# Side-chain changes in a minibinder against a Cellvibrio DUF2195 family protein

The binder covers a surface made of β-strands and adjoining loops on a DUF2195 family protein from an unclassified Cellvibrio. This surface mixes exposed backbone, nonpolar side chains and a few charged groups. All structures and binding outcomes described here are computed predictions, not measurements.

Target sequence: MAAPRFSVLAALLLCACAHSQAEKNIKVESQVEGCFTLQNIALDTSKEPVLATALININTATTDCPCKSAVMKYMAYQKKDGNNFDLLSGQFSILGKESVALPIAIQKRLIFPDIPIYLSLSCSNN

Starting minibinder, 86 residues: MIKLTLEKFKLENGELGVFVIAKTKNKTYVLVAGRDYGASIAYADISKEEIKEIIKELDKLIKENEDDEEVVENLKEIKKFLKFIL

Structure prediction before any mutation:
Amino acid sequence: MAAPRFSVLAALLLCACAHSQAEKNIKVESQVEGCFTLQNIALDTSKEPVLATALININTATTDCPCKSAVMKYMAYQKKDGNNFDLLSGQFSILGKESVALPIAIQKRLIFPDIPIYLSLSCSNN
Amino acid sequence: MIKLTLEKFKLENGELGVFVIAKTKNKTYVLVAGRDYGASIAYADISKEEIKEIIKELDKLIKENEDDEEVVENLKEIKKFLKFIL
């Protein structure tokens, strides 16, 4: 009687792992929180290039924005076994837009599927 | 010489997005635009000369797609962004 219950539990665990692998975890590392924050970050792997999309929340309160312009820099990477693996990096503007779409990788296979993507945000200049 | 390819897609909010893939001999740049998303560029280290060449090829791409107002709007957004970072 005990062996059948043990097998059923193992099958349920495999299903849970498959579901969690479909969920993407993006961790933002911002040096520019005084300028804006990103909300509702989502990774779209249904197309190539792979995109991260987010809502832009401009900090309109008394801000300590260190940037000299509305052009921001992003850098995407993953950490695996003590090593950094660079994905795409580039620039975007926060001026006058509600959302941003950032290319993360040219191909989905370049992304480790079970590991968070770190998204570093900084000023493009100054 | 930089070659551009245009790909249309649907953004999460349902609007039209465009990818413009810019390929040189040894580099690939990805440009993305949408009306509510603005423009972004992915590159390792793009030069001002390369930006100028991409803008020149974008003018050709805009003319080739002049019948598609929404695509042209997105391509012009990319061009405006590239001029801003130039």
């Amino acid at each position: 009687m005990a062996a059948p219950r043990f097998s059923v539990l193992a099958a349920l665990l495999l299903c849970a792992c498959a579901h969690s692998q479909a969920e993407k975890n993006i961790k933002v590392e911002s040096q520019v929180e005084g300028c804006f924050t990103l909300q509702n970050i989502a990774l779209d792997t249904s197309k190539e290039p792979v995109l991260a999309t987010a809502l832009i929340n401009i900090n309109t309160a008394t801000t300590d924005c260190p940037c000299k312009s509305a052009v921001m820099k992003y850098m995407a990477y993953q950490k695996k076994d003590g090593n950094n693996f660079d994905l795409l990096s580039g620039q975007f503007s926060i001026l006058g837009k509600e959302s941003v779409a950032l290319p993360i990788a040219i191909q989905k296979r370049l992304i480790f599927p079970d590991i968070p993507i770190y998204l570093s945000l900084s000023c493009s200049n100054n | 010489m930089i070659k551009l390819t245009l790909e249309k897609f649907k953004l999460e909010n349902g609007e039209l997005g465009v990818f413009v893939i810019a390929k040189t001999k040894n580099k690939t740049y990805v440009l993305v635009a949408g009306r509510d998303y603005g423009a972004s560029i992915a590159y390792a280290d793009i030069s001002k000369e390369e930006i100028k060449e991409i803008i020149k090829e974008l003018d050709k791409l805009i003319k080739e797609n002049e019948d598609d107002e929404e695509v042209v709007e997105n391509l012009k957004e990319i061009k405006k962004f590239l001029k801003f970072i130039l």

In the starting design, binder strands 1 to 3 lie over target Pro49, Leu51 and Pro103. The following loop runs beside target Lys97 to Ala101, strand 4 pairs with target Ser89 and Gln91, and helix 2 reaches target Val71. Below, residues belong to the binder unless marked as the target's.

Round 1. The changes are p.Glu12Ile + p.Ala42Glu. Loop residue Glu12 hydrogen-bonds to target Thr53, and Ala42 in strand 4 rests against target Leu88 and Pro103. Predicted binding is much weaker than for the starting design. The variant has no reliable placement on the target, so its contacts are unknown. Pushing a carboxylate into a nonpolar patch is a plausible cause, although neither change is tested alone.

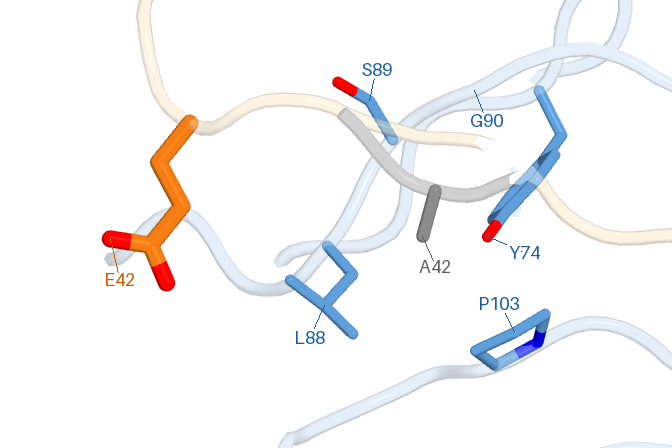
The p.Ala42Glu change, laid onto the earlier design's pose near target Leu88 and Pro103, with the old side chain gray, the new one orange and target residues blue. Dashes in these pictures mark polar contacts in a single prediction; a bond that most other predictions lack is treated as absent in the text.

Round 2. With p.Tyr37Gln, the loop after strand 3 exchanges a tyrosine that lies against target Thr53, Ser99, Val100 and Ala101. This is expected to hurt badly. Gln37 touches and hydrogen-bonds to target Ser99 alone, and the hydrogen bonds made by Glu12, Arg35 and Asp36 disappear. The broad ring probably both covers the target and steadies the loop.

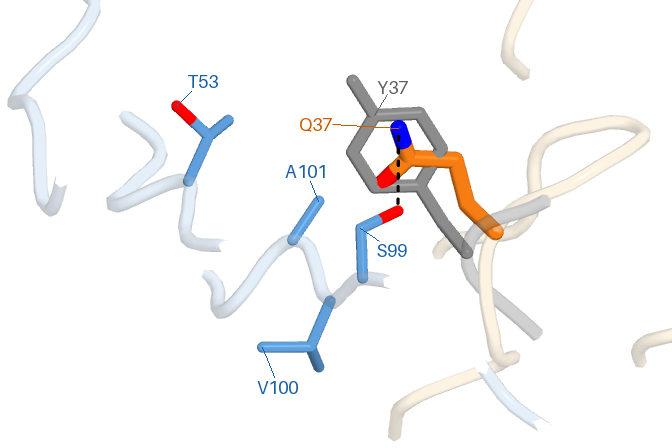
Position 37 with p.Tyr37Gln, beside target Thr53, Ser99, Val100 and Ala101.

Round 3. This round combines p.Val32Ala + p.Asp36Pro. Val32 in strand 3 sits on target Leu51 and Pro103, while loop residue Asp36 pairs backbone to backbone with target Ser99. Predicted binding is far weaker. Ala32 only grazes target Pro103. Pro36 and Gly38 bond to target Ser99, but Glu12 and Arg35 lose their hydrogen bonds and Ser40 leaves target Phe92. Reduced nonpolar contact, a stiffened loop or both could be responsible.

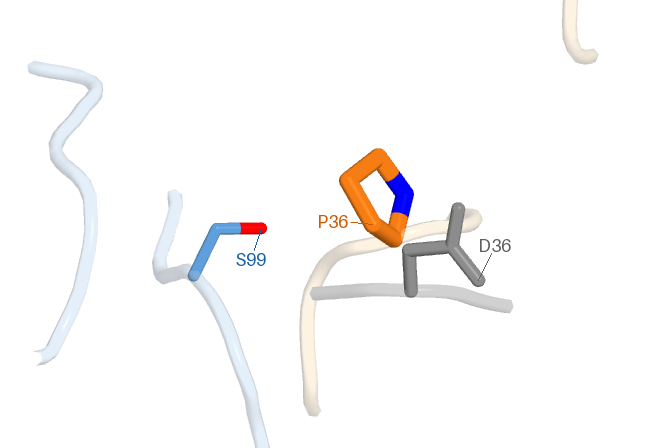
The p.Asp36Pro change next to target Ser99.

Round 4. The change p.Gly38Ala adds a methyl group to a loop residue that only brushes target Lys97. Modelled binding comes out weaker. Ala38 contacts target Lys97 and Val100 and pairs with the backbone of target Ser99, but the salt bridge from Glu77 to target Lys97 is gone. The methyl may displace the lysine, or the loop may prefer glycine's flexibility.

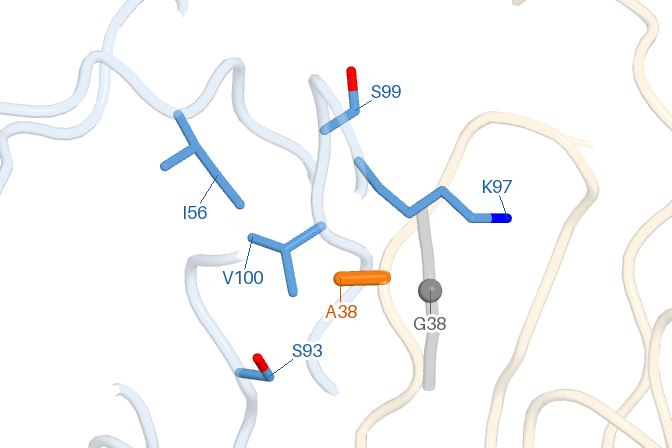
A view of p.Gly38Ala with target Lys97, Ser99 and Val100.

Round 5. In p.Asp36Thr + p.Tyr37Gln, the residues replaced are the backbone partner of target Ser99 and the tyrosine spanning target Thr53 and Ser99 to Ala101. The pair is expected to hurt. Thr36 pairs with target Glu98 instead, Gln37 lies along target Ser99 to Ala101, and Gly38 and Ala39 gain backbone bonds. Positions 12 and 37 both lose target Thr53. The penalty is smaller than in round 2, suggesting that Thr36 helps the loop accommodate glutamine.

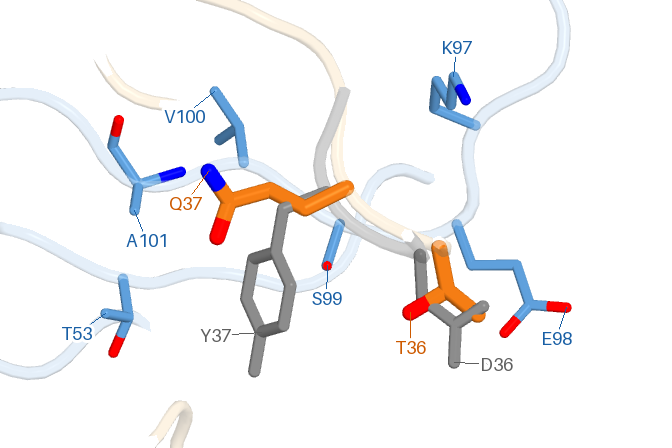
The changes p.Asp36Thr + p.Tyr37Gln, with target Thr53 and Lys97 to Ala101.

Round 6. Strand 4 receives p.Ser40Ala + p.Tyr43Phe. Ser40 touches target Phe92 and bonds to the backbone of target Ala101; Tyr43 pairs with target Ser89, covers target Gly90 and Gln91, and hydrogen-bonds to the latter. Predicted binding is about the same, and the starting design stays. Ala40 makes only light contacts, while Phe43 keeps the backbone pairing and leans on target Leu88. Gly38 gains a backbone bond and Glu77 loses its salt bridge. Neither hydroxyl appears essential.

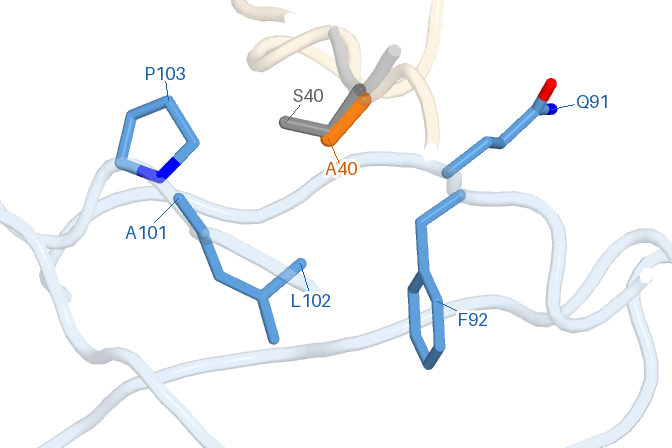
The p.Ser40Ala change among target Gln91, Phe92 and Ala101 to Pro103.

Round 7. Here p.Tyr37Ser + p.Ile41Thr alters the ring over target Thr53 and Ser99 to Ala101, along with the strand 4 residue paired with target Gln91. The prediction is weaker binding. Ser37 offers just a hydrogen bond to target Ser99, and Thr41 loses the backbone pairing. Asp36 and Ser40 also lose contacts, and Glu12 leaves target Thr53 and lies near the like-charged target Asp44. Either smaller, polar side chain could loosen the fit.

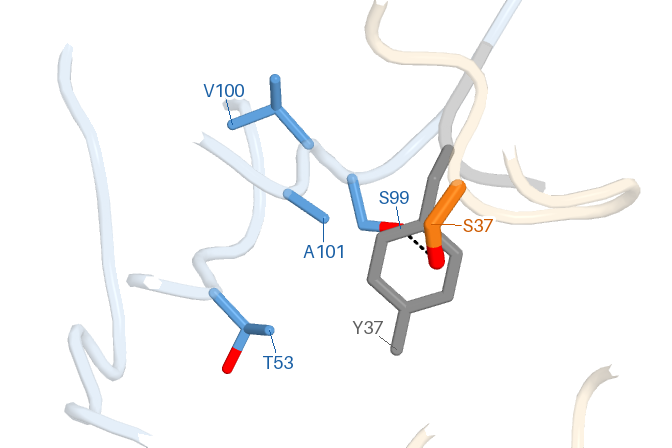
Position 37 with p.Tyr37Ser, facing target Thr53 and Ser99 to Ala101.

Round 8. The changes are p.Phe19Ile + p.Ser40Ala. Phe19 in strand 2 covers target Pro49 and Leu51, and Ser40 meets target Phe92 and Ala101. Predicted binding is stronger, and this becomes the best design so far. Ile19 keeps target Pro49 and Ala40 keeps target Phe92. Gly38 and Ala39 gain backbone bonds to target Ser99 and Ser93, and Phe81 reaches target Val71, though Phe9, Glu12 and Val30 each lose a contact. Smaller side chains may let the loop settle closer; Ile19 is not tested alone.

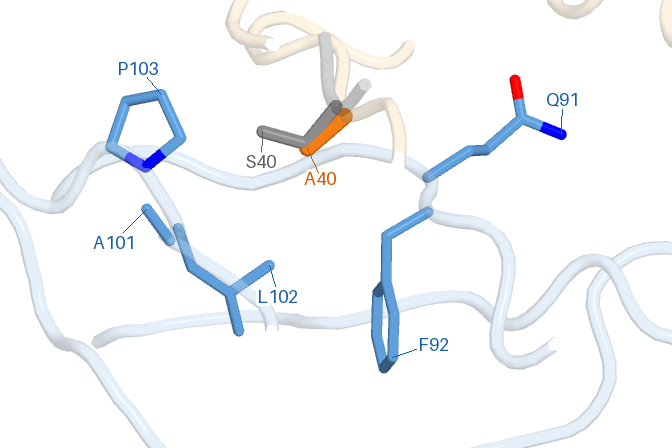
A close-up of p.Ser40Ala with target Phe92, Ala101 and Pro103.

Round 9. On that background comes p.Glu12Pro + p.Thr28Ile. Glu12 now has no lasting contact, and Thr28 in strand 3 skims target Ile106. Together they are expected to help, and both are carried forward. Pro12 rests on target Thr53, while Ile28 still only skims target Ile106. Target Lys47 gains a salt bridge from Glu7 and contact with Phe9. Proline may firm up its loop and isoleucine may suit its nonpolar neighbour, but their shares cannot be separated.

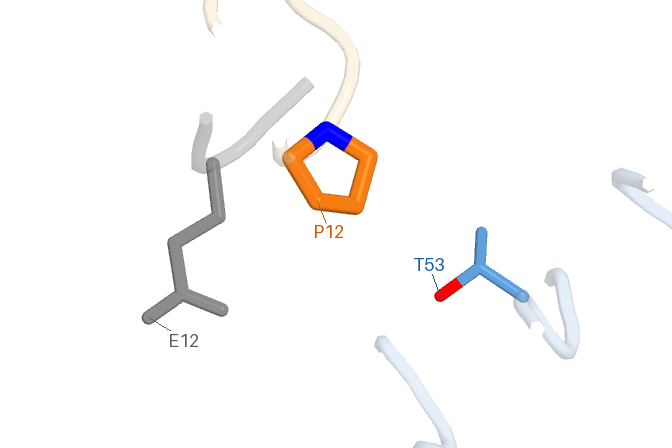
The p.Glu12Pro change beside target Thr53.

Round 10. The change p.Ala40Tyr puts a ring where alanine touches target Phe92. Against the best design so far, predicted binding is much weaker. Tyr40 makes only glancing contact with target Gln91 and Phe92, Glu7 and Phe9 lose target Lys47, and Arg35 loses target Lys97. Since serine and alanine both fit here, tyrosine is probably too large.

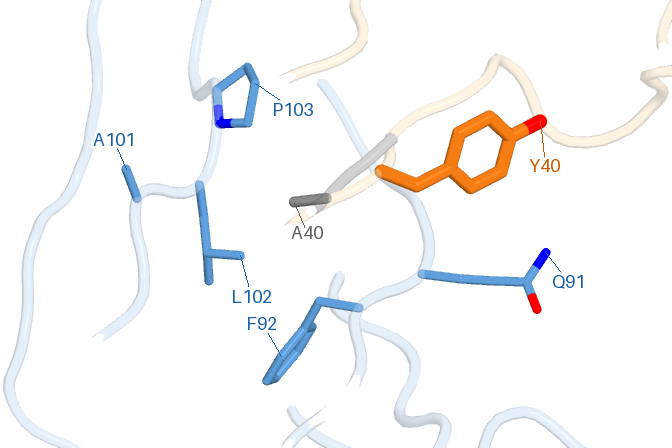
Position 40 with p.Ala40Tyr, near target Gln91, Phe92 and Ala101 to Pro103.

Round 11. Just before strand 4, p.Ala39Pro replaces a loop residue in light contact with target Phe92 and Ser93. Predicted binding is essentially unchanged, and Ala39 stays. Pro39 lies against target Ser93 and bonds to its backbone, while the salt bridges of Glu7 and Glu77 are lost. The gains and losses may cancel.

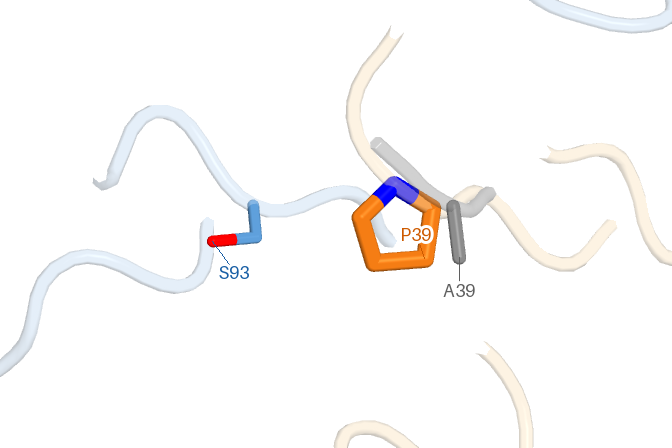
The p.Ala39Pro change next to target Ser93.

Round 12. With p.Ile41Val, one carbon is removed from the strand 4 residue that both leans on target Gln91 and pairs with its backbone. The change is expected to hurt. Val41 retains the hydrogen bond but not the packing. Valine suits strands well, so the likely cost is its shorter reach, which also fits the threonine in round 7.

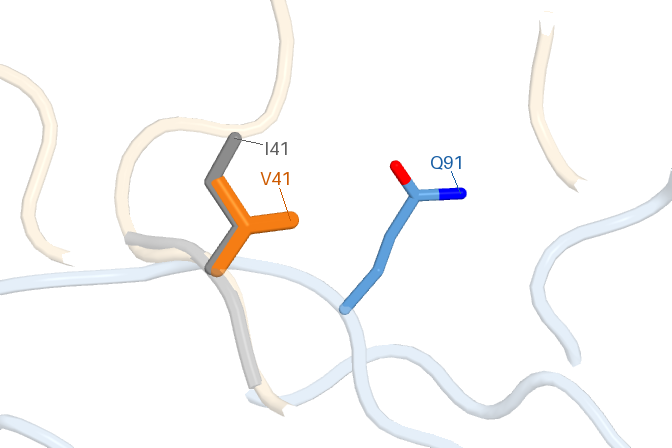
A view of p.Ile41Val with target Gln91.

Round 13. Near the end of helix 2, p.Ile85Ala shortens a side chain resting on target Val71. Modelled binding holds about level, and the change is not kept. Ala85 has no lasting contact, and Phe84 also leaves target Val71. This edge of the interface seems to contribute little.

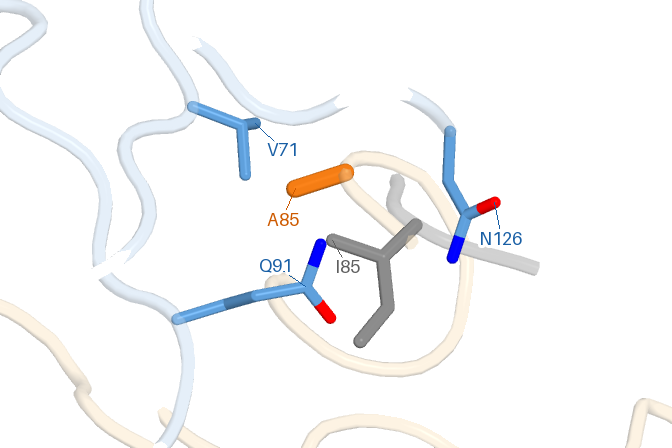
The p.Ile85Ala change with target Val71, Gln91 and Asn126.

Round 14. In helix 1, p.Ile54Leu alters a residue with no regular contact with the target. Predicted binding is stronger, making this the best design so far. Leu54 also stays off the target; elsewhere Ile21 meets target Pro49 and Glu7 loses its salt bridge. The contacts do not clearly explain the gain. Leucine generally favors helices more than isoleucine does and may improve the binder's own fold.

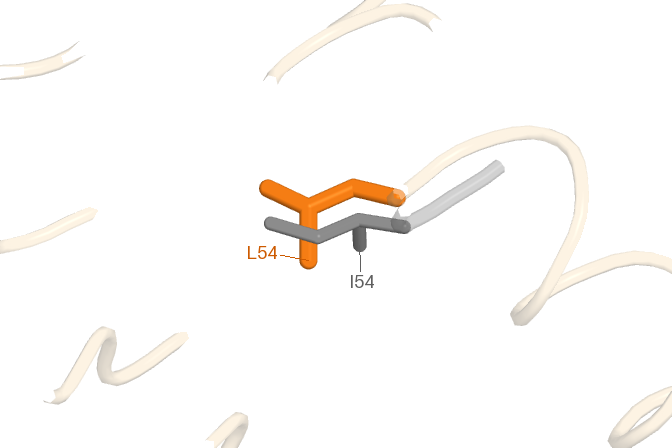
The p.Ile54Leu change, with no target residue close enough to draw.

Round 15. This round combines p.Glu7Asp + p.Ala39Trp. Glu7 in strand 1 now only brushes target Glu48 and Pro49, as Ala39 does target Phe92 and Ser93. Binding is predicted to be far weaker. Yet Asp7 forms a salt bridge with target Lys47, and Trp39 lies on target Phe92 and Ser93, bonding to the latter's backbone. These contacts do not explain the loss. Strain from the bulky tryptophan is possible, but neither change is isolated.

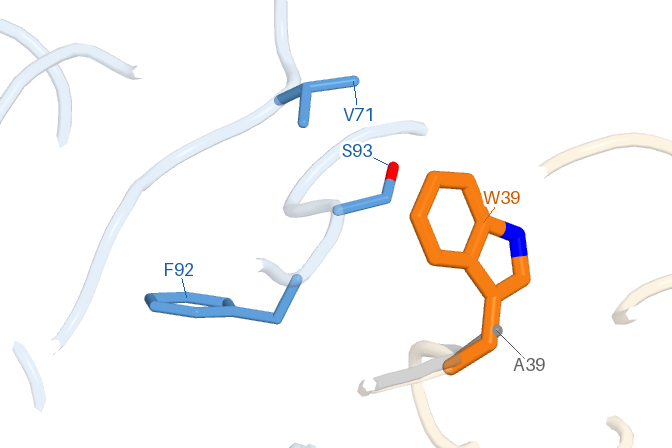
Position 39 with p.Ala39Trp, near target Val71, Phe92 and Ser93.

Round 16. The changes are p.Ile21Met + p.Arg35Glu. Ile21 in strand 2 touches target Pro49, and the backbone of loop residue Arg35 bonds to target Lys97. The pair is expected to hurt. Met21 keeps its contact, whereas Glu35 has no stable partner. Another acid beside Asp36 may be repelled by target Glu98, though methionine's flexibility could also carry a cost.

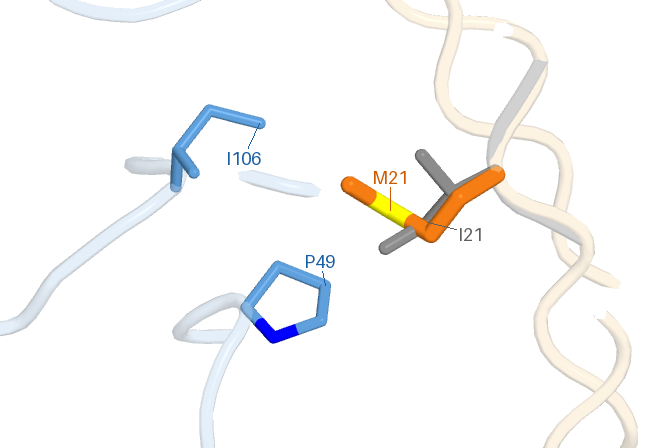
The p.Ile21Met change beside target Pro49 and Ile106.

Round 17. In strand 3, p.Val32Thr swaps a methyl for a hydroxyl on the residue covering target Leu51 and Pro103. Predicted binding is weaker. Thr32 keeps target Pro103 and bonds to the backbone of target Ala101, but loses target Leu51, and the Glu77 salt bridge breaks. The new hydrogen bond apparently does not repay the lost nonpolar contact, in line with the alanine in round 3.

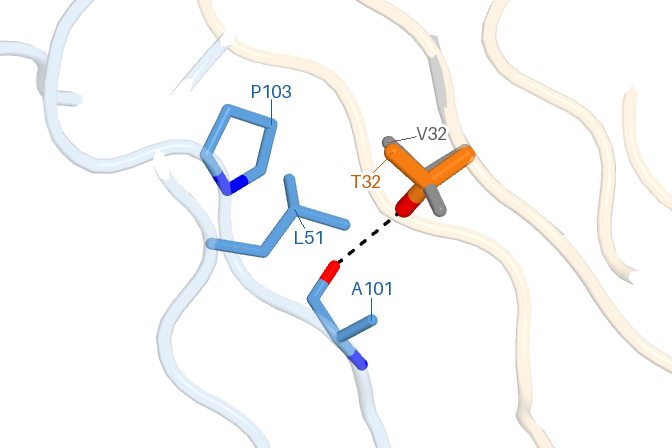
A close-up of p.Val32Thr with target Leu51, Ala101 and Pro103.

The best design overall is that of round 14, carrying p.Glu12Pro + p.Phe19Ile + p.Thr28Ile + p.Ser40Ala + p.Ile54Leu. Its predicted binding is much stronger than the starting design's, and its interface is modelled with confidence.

Final sequence: MIKLTLEKFKLPNGELGVIVIAKTKNKIYVLVAGRDYGAAIAYADISKEEIKELIKELDKLIKENEDDEEVVENLKEIKKFLKFIL

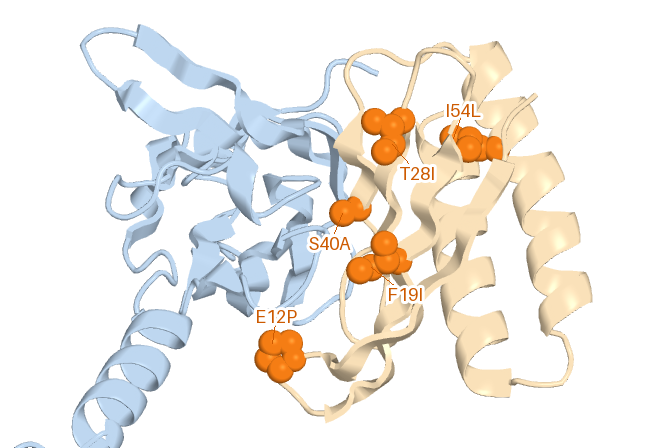
The whole final complex, with the target pale blue, the binder pale orange and side chains that differ from the start as orange spheres.

For this target, the predictions favor backbone pairing supported by closely fitted side chains. Ile41 and Tyr43 pair with target Gln91 and Ser89, and Asp36 pairs with target Glu98 and Ser99. Around these bonds, they favor tyrosine at 37, glycine at 38, a small residue at 40 and the full length of isoleucine at 41. They also favor nonpolar cover for the target's nonpolar patch: Val32 on target Leu51 and Pro103 and, judging from combined changes only, Ala42 on target Leu88 and Ile19 on target Pro49. Pro12 and Ile28 are favored as a pair, as is Leu54 on its own away from the interface, while position 85 is tolerant.

The changes to avoid, by these predictions, are bulk at 40 and possibly 39, smaller polar residues at 37, a polar residue at 32 and, less certainly, acids at 35 and 42. An extra hydrogen bond or salt bridge is a poor guide by itself, since several variants gain one while their predicted binding weakens.